The surface that this antibody Fv covered on the bacterial protein ApaG was made of strands, a glycine-rich stretch running into a loop, and the edge of a short helix. Nothing was tested at the bench: the structures and all effects on binding came from computation.

Target: MDHLDPNRLIKIDVVTRFLPEQSDQESHRFVFAYDITISNQLNQPVQLLSRRWVVTDGNEHVQEIEGEGVVGEQPVIQPNESYQYTSGTVLATRVGSMYGHYTMETASGERFDAPIPAFTLAQPNALH

Starting Fv: VH: EVQLVESGGGLVQPGGSLRLSCAASGYLLIFSKTNWVRQAPGKGLEWVGRIYPLSGSIQYSGKFKGRFTISADTSKNTAYLQMNSLRAEDTAVYYCARERENTLVSFKVWGQGTLVTVSS VL: DIQMTQSPSSLSASVGDRVTITCRSSQSLTRFLSPIKLEWYQQKPGKAPKLLIYKASNLLSGVPSRFSGSGSGTDFTLTISSLQPEDFATYYCFQALSIPLTFGQGTKVEIK

Here is the predicted structure of the unmutated complex.
Amino acid sequence: MDHLDPNRLIKIDVVTRFLPEQSDQESHRFVFAYDITISNQLNQPVQLLSRRWVVTDGNEHVQEIEGEGVVGEQPVIQPNESYQYTSGTVLATRVGSMYGHYTMETASGERFDAPIPAFTLAQPNALH
Amino acid sequence: EVQLVESGGGLVQPGGSLRLSCAASGYLLIFSKTNWVRQAPGKGLEWVGRIYPLSGSIQYSGKFKGRFTISADTSKNTAYLQMNSLRAEDTAVYYCARERENTLVSFKVWGQGTLVTVSS
Amino acid sequence: DIQMTQSPSSLSASVGDRVTITCRSSQSLTRFLSPIKLEWYQQKPGKAPKLLIYKASNLLSGVPSRFSGSGSGTDFTLTISSLQPEDFATYYCFQALSIPLTFGQGTKVEIK
Repeated sequence: MDHLDPNRLIKIDVVTRFLPEQSDQESHRFVFAYDITISNQLNQPVQLLSRRWVVTDGNEHVQEIEGEGVVGEQPVIQPNESYQYTSGTVLATRVGSMYGHYTMETASGERFDAPIPAFTLAQPNALH
Repeated sequence: EVQLVESGGGLVQPGGSLRLSCAASGYLLIFSKTNWVRQAPGKGLEWVGRIYPLSGSIQYSGKFKGRFTISADTSKNTAYLQMNSLRAEDTAVYYCARERENTLVSFKVWGQGTLVTVSS
Repeated sequence: DIQMTQSPSSLSASVGDRVTITCRSSQSLTRFLSPIKLEWYQQKPGKAPKLLIYKASNLLSGVPSRFSGSGSGTDFTLTISSLQPEDFATYYCFQALSIPLTFGQGTKVEIK
């Protein structure tokens, strides 16, 4: 019990929003925002290096997205602190899902993937 | 086909006001930071400020605080620079530039600029 | 505020020459565990600036390999290994570490 996998000590909370003013049903454009809070429960700083997303729409089309950082940053999150950011995606369907991970590095140089549990993107009332 | 087009420049007297527009096409402006950068004739580049409409974040160079206001209308996919109490030293070409959310580069895409001339 | 100072203010060189432009920041751009937020831009007369290099040394895709960047802390260098006629332009360094974001005053490169 001397070492916990560091990914178990990175808490990721996601809140999603549908953006009706940016969406257009006739063009099959459904725009969503997601607000993410990343909390570092390790006893040392951790840096977010990159992210990878798997996005699945309601027609089961899968898109993979990856890149360095988030919102143009590779934040260093101090012990017991959180980093918040907002981003978004476009779906061809009213409903879809996302999951993925952040690749992180501790101040001691250990790299790991912090998993992002799957979450639903849905136009209001689309799940009825 | 990502493009930015500035408009609204022109001749204005000292003390006047002018609103510049930055119309974006080929991407959703709400998902990007839009920066304003100016360049006085024969001079260097100067960052004015930026807006990230999705989060509501707006940041300014302190030099322009209180005189310039950045905003966006995401339904028109357009960012704005409202300039008040204009002075001769505000004469410049004003650029808007896209800063993408998912990269670590700053200004990869620029508009062509719009000239503001502040003269009696 | 972080001030960015370039040297020289201008230079003249021949096609094929190696050209070096320096940029000094008033504060270190090196932070613990953070990328170096230093960029180089090229601007030709009447045109918008064009990004060449980010993170001090990363060449943007599509930029010719004769361009390179180096440095850390407060001292940074843009190098053109073999100057070409199309490289006639003004070059700016830029820091994106701290608000306000700031450019150097520029270096004009003239081809003889």

H: and L: mark the binder's heavy and light chains, each numbered sequentially; unprefixed residues are the target's. Each candidate was built on and compared with the reference, the best design so far.

The first candidate, H:Lys33Tyr/H:Leu104Tyr, replaced a lysine hydrogen-bonded to the Val71 backbone and a CDR-H3 leucine lying against Glu68, Gly72, Glu73 and Gln74. Predicted binding was weaker. H:Tyr33 only grazed Val71, while H:Tyr104 held just Gln74, with new hydrogen bonds that apparently did not repay the losses.

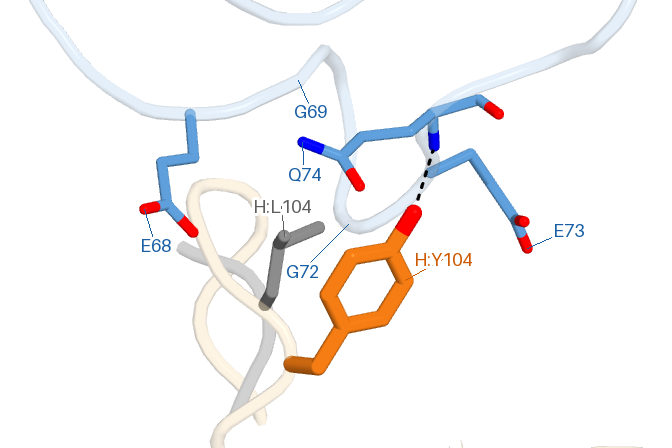
H:Leu104Tyr beside Glu68 and Gly72 to Gln74, with the old side chain gray, the new one orange and the target blue. Throughout, dashed lines are the polar contacts of just the one model drawn; the text counts only contacts that most of the models share.

In H:Phe31Thr/L:Leu33Gln, the CDR-H1 phenylalanine had covered Val31, Gly88, Thr89 and Val90, and the CDR-L1 leucine had touched Gln47 and Val76. The pair was expected to reduce affinity. Threonine made no lasting contact, glutamine kept only a backbone hydrogen bond to Gln47, and H:Lys33 released Val71. Lost nonpolar contact was a likely cause.

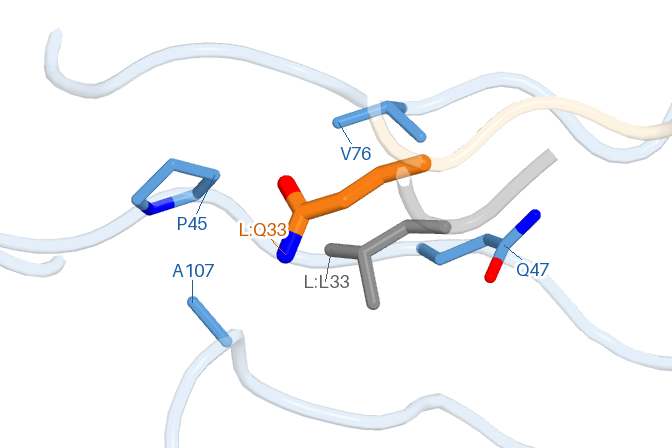
L:Leu33Gln near Gln47 and Val76.

H:Ile30Ala/H:Glu101Asp/L:Leu33Pro changed that same leucine, an isoleucine resting on Gln22, and a glutamate bonded to Ser87 and, backbone to backbone, to Val71 and Gly72. Predicted binding hardly moved. Aspartate and proline preserved their predecessors' contacts, while alanine let go of Gln22 and L:Phe32 left Ala107, suggesting that those outer contacts mattered little.

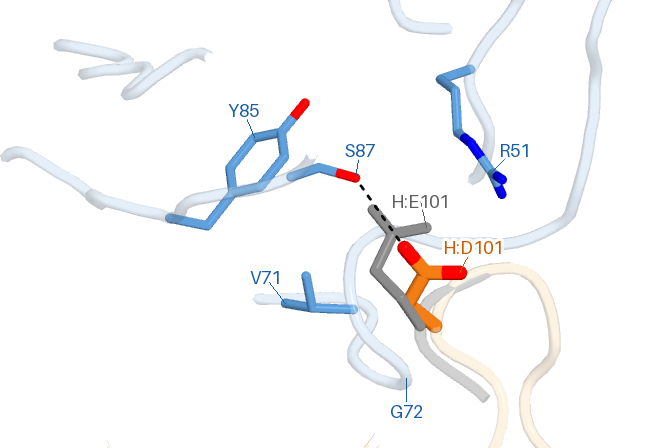
H:Glu101Asp with Val71, Gly72 and Ser87.

H:Leu54Pro/H:Glu101Val altered the glutamate again, along with a CDR-H2 leucine set against Ala33, Thr86 and Ser87. Predicted binding was much weaker, and the Fv could not be placed reliably. Valine lacks a polar group for Ser87 and proline may have distorted its loop, but their effects could not be separated.

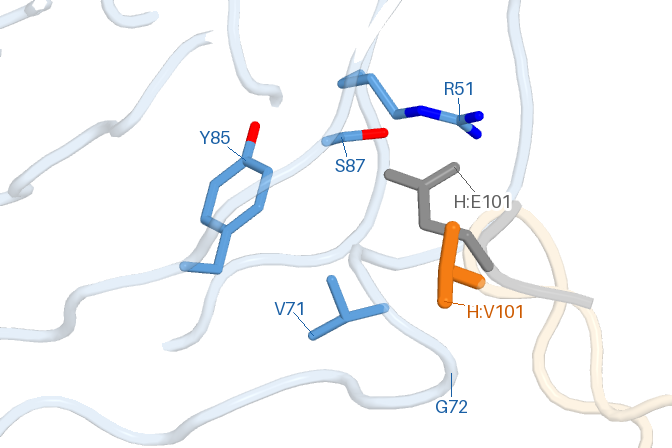
H:Glu101Val near Val71, Gly72 and Ser87.

H:Leu54Phe/L:Leu33Glu/L:Ser34Gly replaced the leucines facing Thr86 and Val76, plus a serine brushing Gln47 and Val76. These mutations were expected to reduce affinity sharply. No dependable complex emerged; crowding by the ring, charge beside Val76 or a looser CDR-L1 could each have contributed.

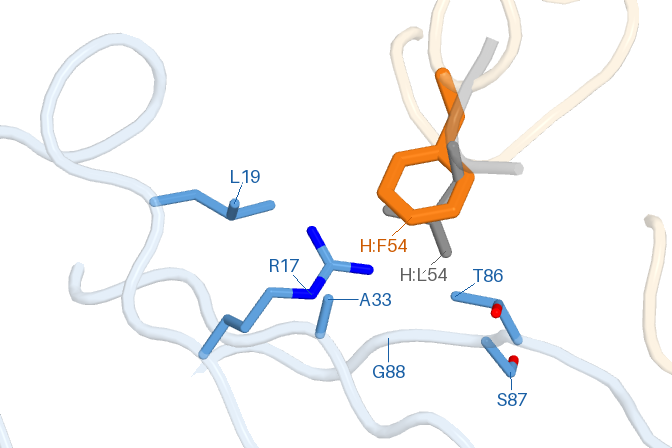
H:Leu54Phe beside Ala33, Thr86 and Ser87.

H:Leu54Val alone shortened the side chain touching Ala33, Thr86 and Ser87. Predicted binding was stronger, and this became the reference. Valine retained only Thr86, but H:Phe31 now reached Leu19 and Ser87. The smaller neighbor probably let that ring settle better against the strands.

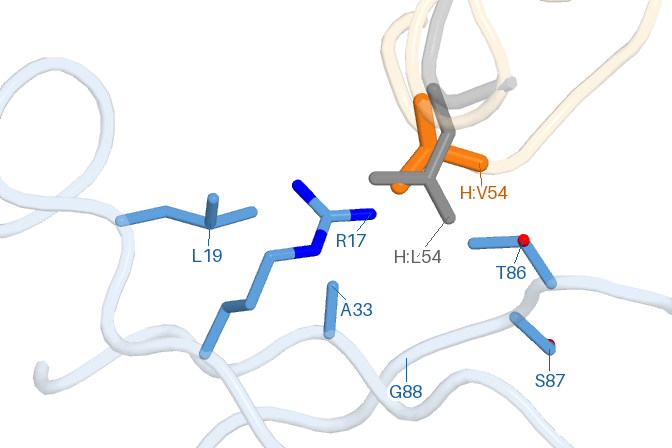
H:Leu54Val with Leu19, Ala33, Thr86 and Ser87.

H:Ile30His/H:Phe31Tyr/H:Val54Thr changed the residues meeting Gln22, the patch around Gly88, and Thr86, respectively. Predicted binding weakened greatly, leaving the arrangement uncertain. All three mutations added polar groups, which may have been costly to bury.

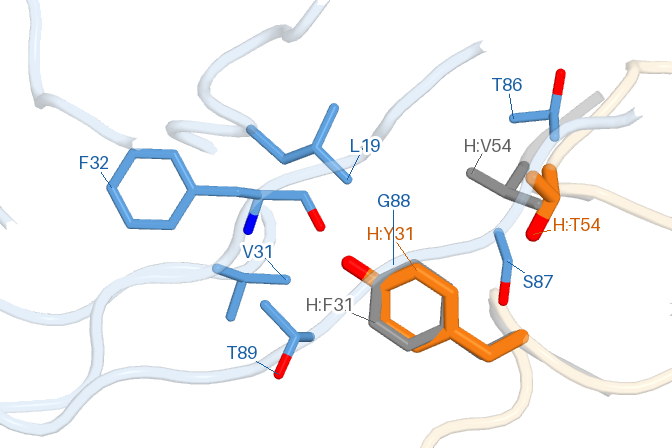
H:Phe31Tyr and H:Val54Thr, laid onto the reference's pose, near Val31 and Thr86 to Thr89.

L:Phe32Leu/L:Ser34Gln exchanged a ring resting on Ala107 and a serine skimming Gln47, Gln74 and Val76. Expected affinity was essentially unchanged. Leucine only brushed Val76, and glutamine stayed as loosely engaged as serine, so this edge seemed permissive.

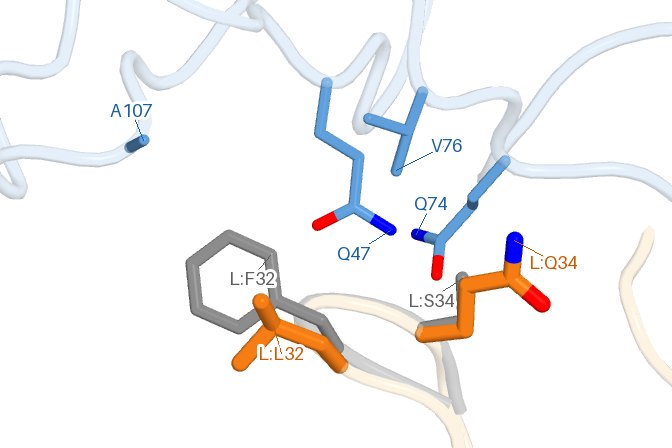
L:Ser34Gln and L:Phe32Leu near Gln47, Gln74, Val76 and Ala107.

H:Val54Thr/H:Asn102Trp/H:Leu104Gln involved the valine on Thr86, an asparagine lightly touching Arg51, Gly67 and Glu68, and the leucine along Gly72 to Gln74. A large reduction in affinity was expected. With no trustworthy structure, added polarity and tryptophan's bulk both remained plausible causes.

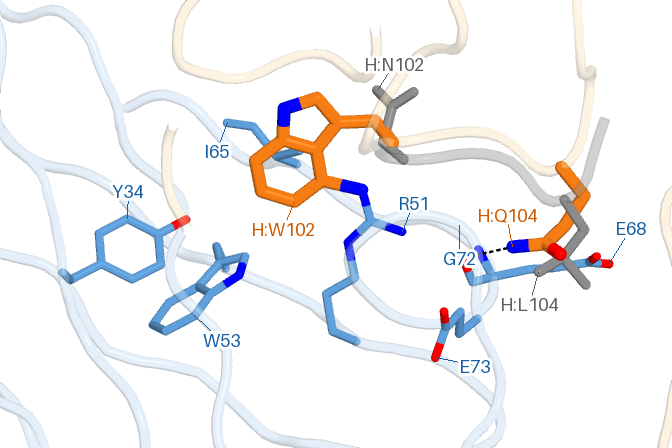
H:Asn102Trp and H:Leu104Gln near Arg51, Glu68, Gly72 and Glu73.

H:Ile30Leu swapped the residue on Gln22 for its isomer. Predicted binding stayed level. Leucine kept that contact, and a new salt bridge from L:Lys37 to Glu73 perhaps offset the loss of H:Leu28's contact with Val31 and H:Phe31's with Leu19.

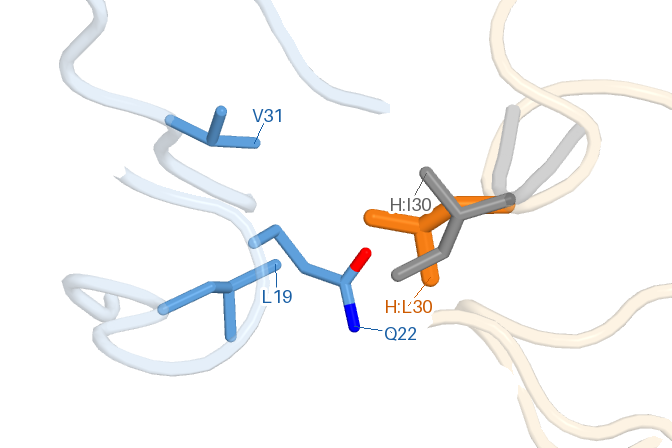
H:Ile30Leu with Leu19, Gln22 and Val31.

H:Glu101Asp/L:Phe32Pro replaced the ring on Ala107 and the glutamate, which in this reference held Val71 and Gly72 but not Ser87. The pair was expected to enhance affinity and was carried forward. Aspartate bonded to Ser87 and kept Val71, though not Gly72; proline just grazed Val76. The Ser87 bond or a stiffer CDR-L1 may have helped, but aspartate had already appeared in a neutral candidate, and neither mutation was tried alone.

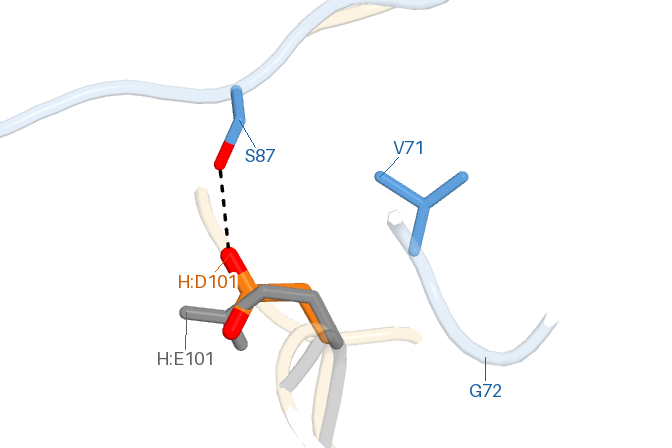
H:Glu101Asp beside Val71, Gly72 and Ser87.

H:Phe31Leu/H:Leu104Phe changed the ring over Leu19, Val31, Ser87 and Gly88, and the leucine spanning Glu68 and Gly72 to Gln74. There was little difference in predicted binding. H:Leu31 retained only Gly88, whereas H:Phe104 kept the old contacts. New hydrogen bonds from H:Asp101 to Gly72 and L:Ser34 to Gln47 may have compensated.

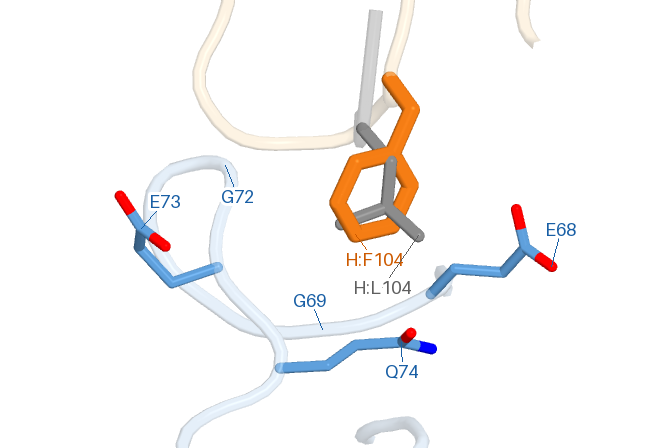
H:Leu104Phe along Glu68 and Gly72 to Gln74.

H:Asp101Glu/H:Asn102Asp lengthened the acid holding Val71 and Ser87, and charged the asparagine near Arg51 and Glu68. Expected affinity remained about the same. Glutamate traded the Ser87 bond for a backbone bond to Gly72, and H:Asp102 formed no salt bridge with Arg51. Either acid seemed acceptable at H:101.

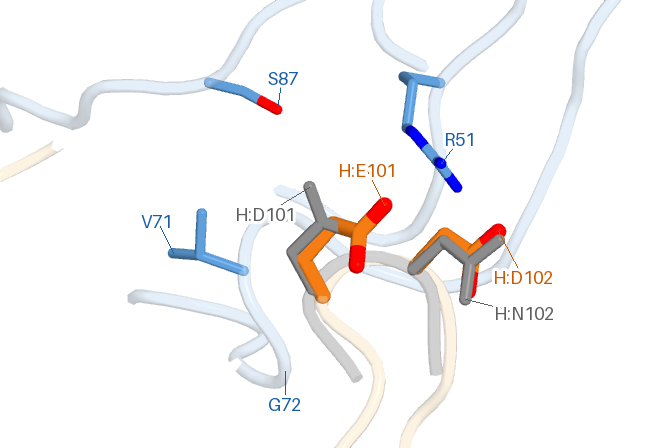
H:Asp101Glu and H:Asn102Asp near Arg51, Val71, Gly72 and Ser87.

H:Leu28Ala/H:Phe31Ser/H:Leu104Ala trimmed a leucine on Val31, the ring over Gly88 and the leucine along Gly72 to Gln74. Predicted binding was far weaker, with no convincing docked structure. Stripping nonpolar bulk from both heavy-chain patches probably left too little surface to bury.

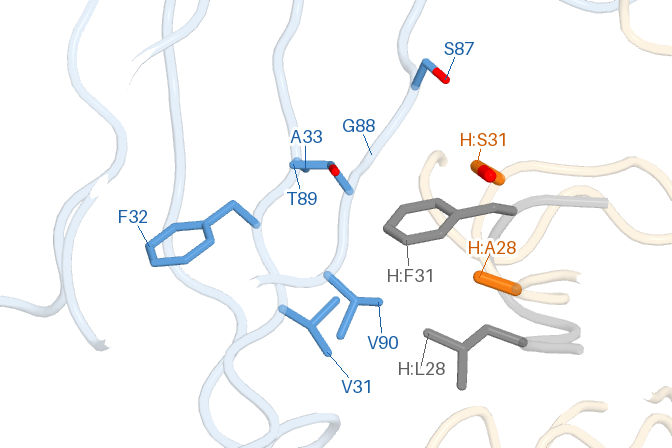
H:Phe31Ser and H:Leu28Ala near Val31, Gly88 and Val90.

H:Ser57Asn/H:Val105Ala/L:Leu97Gln mutated residues in CDR-H2, CDR-H3 and CDR-L3 that had no persistent contact with ApaG. The combination was expected to enhance affinity and became the reference. The replacements also stayed clear of the target, so contacts did not explain the gain.

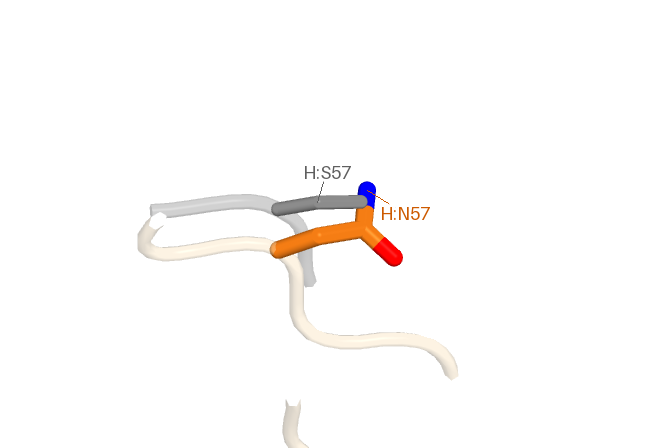
H:Ser57Asn, with no target residue close enough to draw.

L:Asn58Thr changed a CDR-L2 residue that also lacked a lasting contact. Predicted binding was comparable, and the reference stood. Threonine did not engage the target either, and the distant framework residue H:Thr74 lost its backbone bond to Gln22.

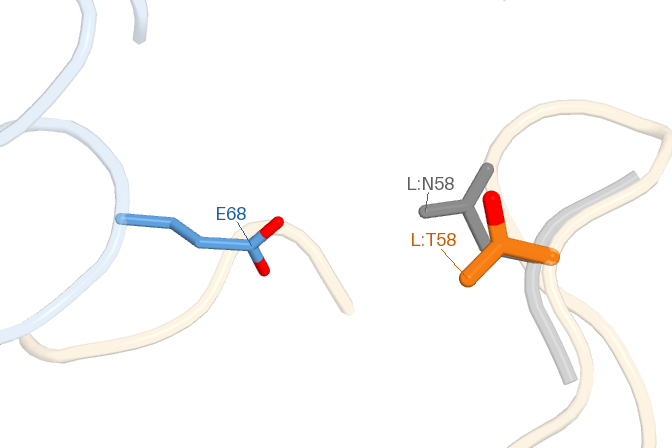
L:Asn58Thr with Glu68.

The best design therefore carried H:Leu54Val/H:Ser57Asn/H:Glu101Asp/H:Val105Ala/L:Phe32Pro/L:Leu97Gln. Its predicted binding was much stronger than that of the starting Fv, and its interface was modelled with confidence.

Final Fv: VH: EVQLVESGGGLVQPGGSLRLSCAASGYLLIFSKTNWVRQAPGKGLEWVGRIYPVSGNIQYSGKFKGRFTISADTSKNTAYLQMNSLRAEDTAVYYCARERDNTLASFKVWGQGTLVTVSS VL: DIQMTQSPSSLSASVGDRVTITCRSSQSLTRPLSPIKLEWYQQKPGKAPKLLIYKASNLLSGVPSRFSGSGSGTDFTLTISSLQPEDFATYYCFQAQSIPLTFGQGTKVEIK

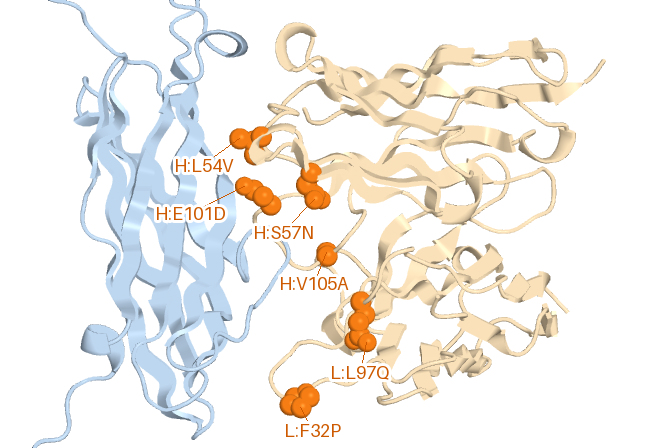
The final complex, with ApaG pale blue, the binder pale orange and side chains that differ from the start as orange spheres.

The predictions favored nonpolar cover on two patches. Over the strands around Val31 and Gly88, that meant phenylalanine at H:31 (leucine was tolerated in one pairing), flanked by H:Leu28 and a compact valine at H:54, the only gain traced to a single mutation. Along Gly72 to Gln74, it meant leucine or phenylalanine at H:104. Leucine or proline at L:33 suited nearby Val76.

Polar contacts completed the favored interface: an acid at H:101 near Ser87, H:Lys33 and H:Tyr52 bonded to the Val71 and Thr86 backbones, and L:Lys55 and L:Lys37 paired with Glu68 and Glu73. H:30, L:32 and L:34 appeared more forgiving. On evidence from combined mutations, the predictions argued against proline, phenylalanine or threonine at H:54, against giving up H:Lys33 or the acid at H:101, and against small or polar side chains at H:31, H:104 and, for polar ones, L:33.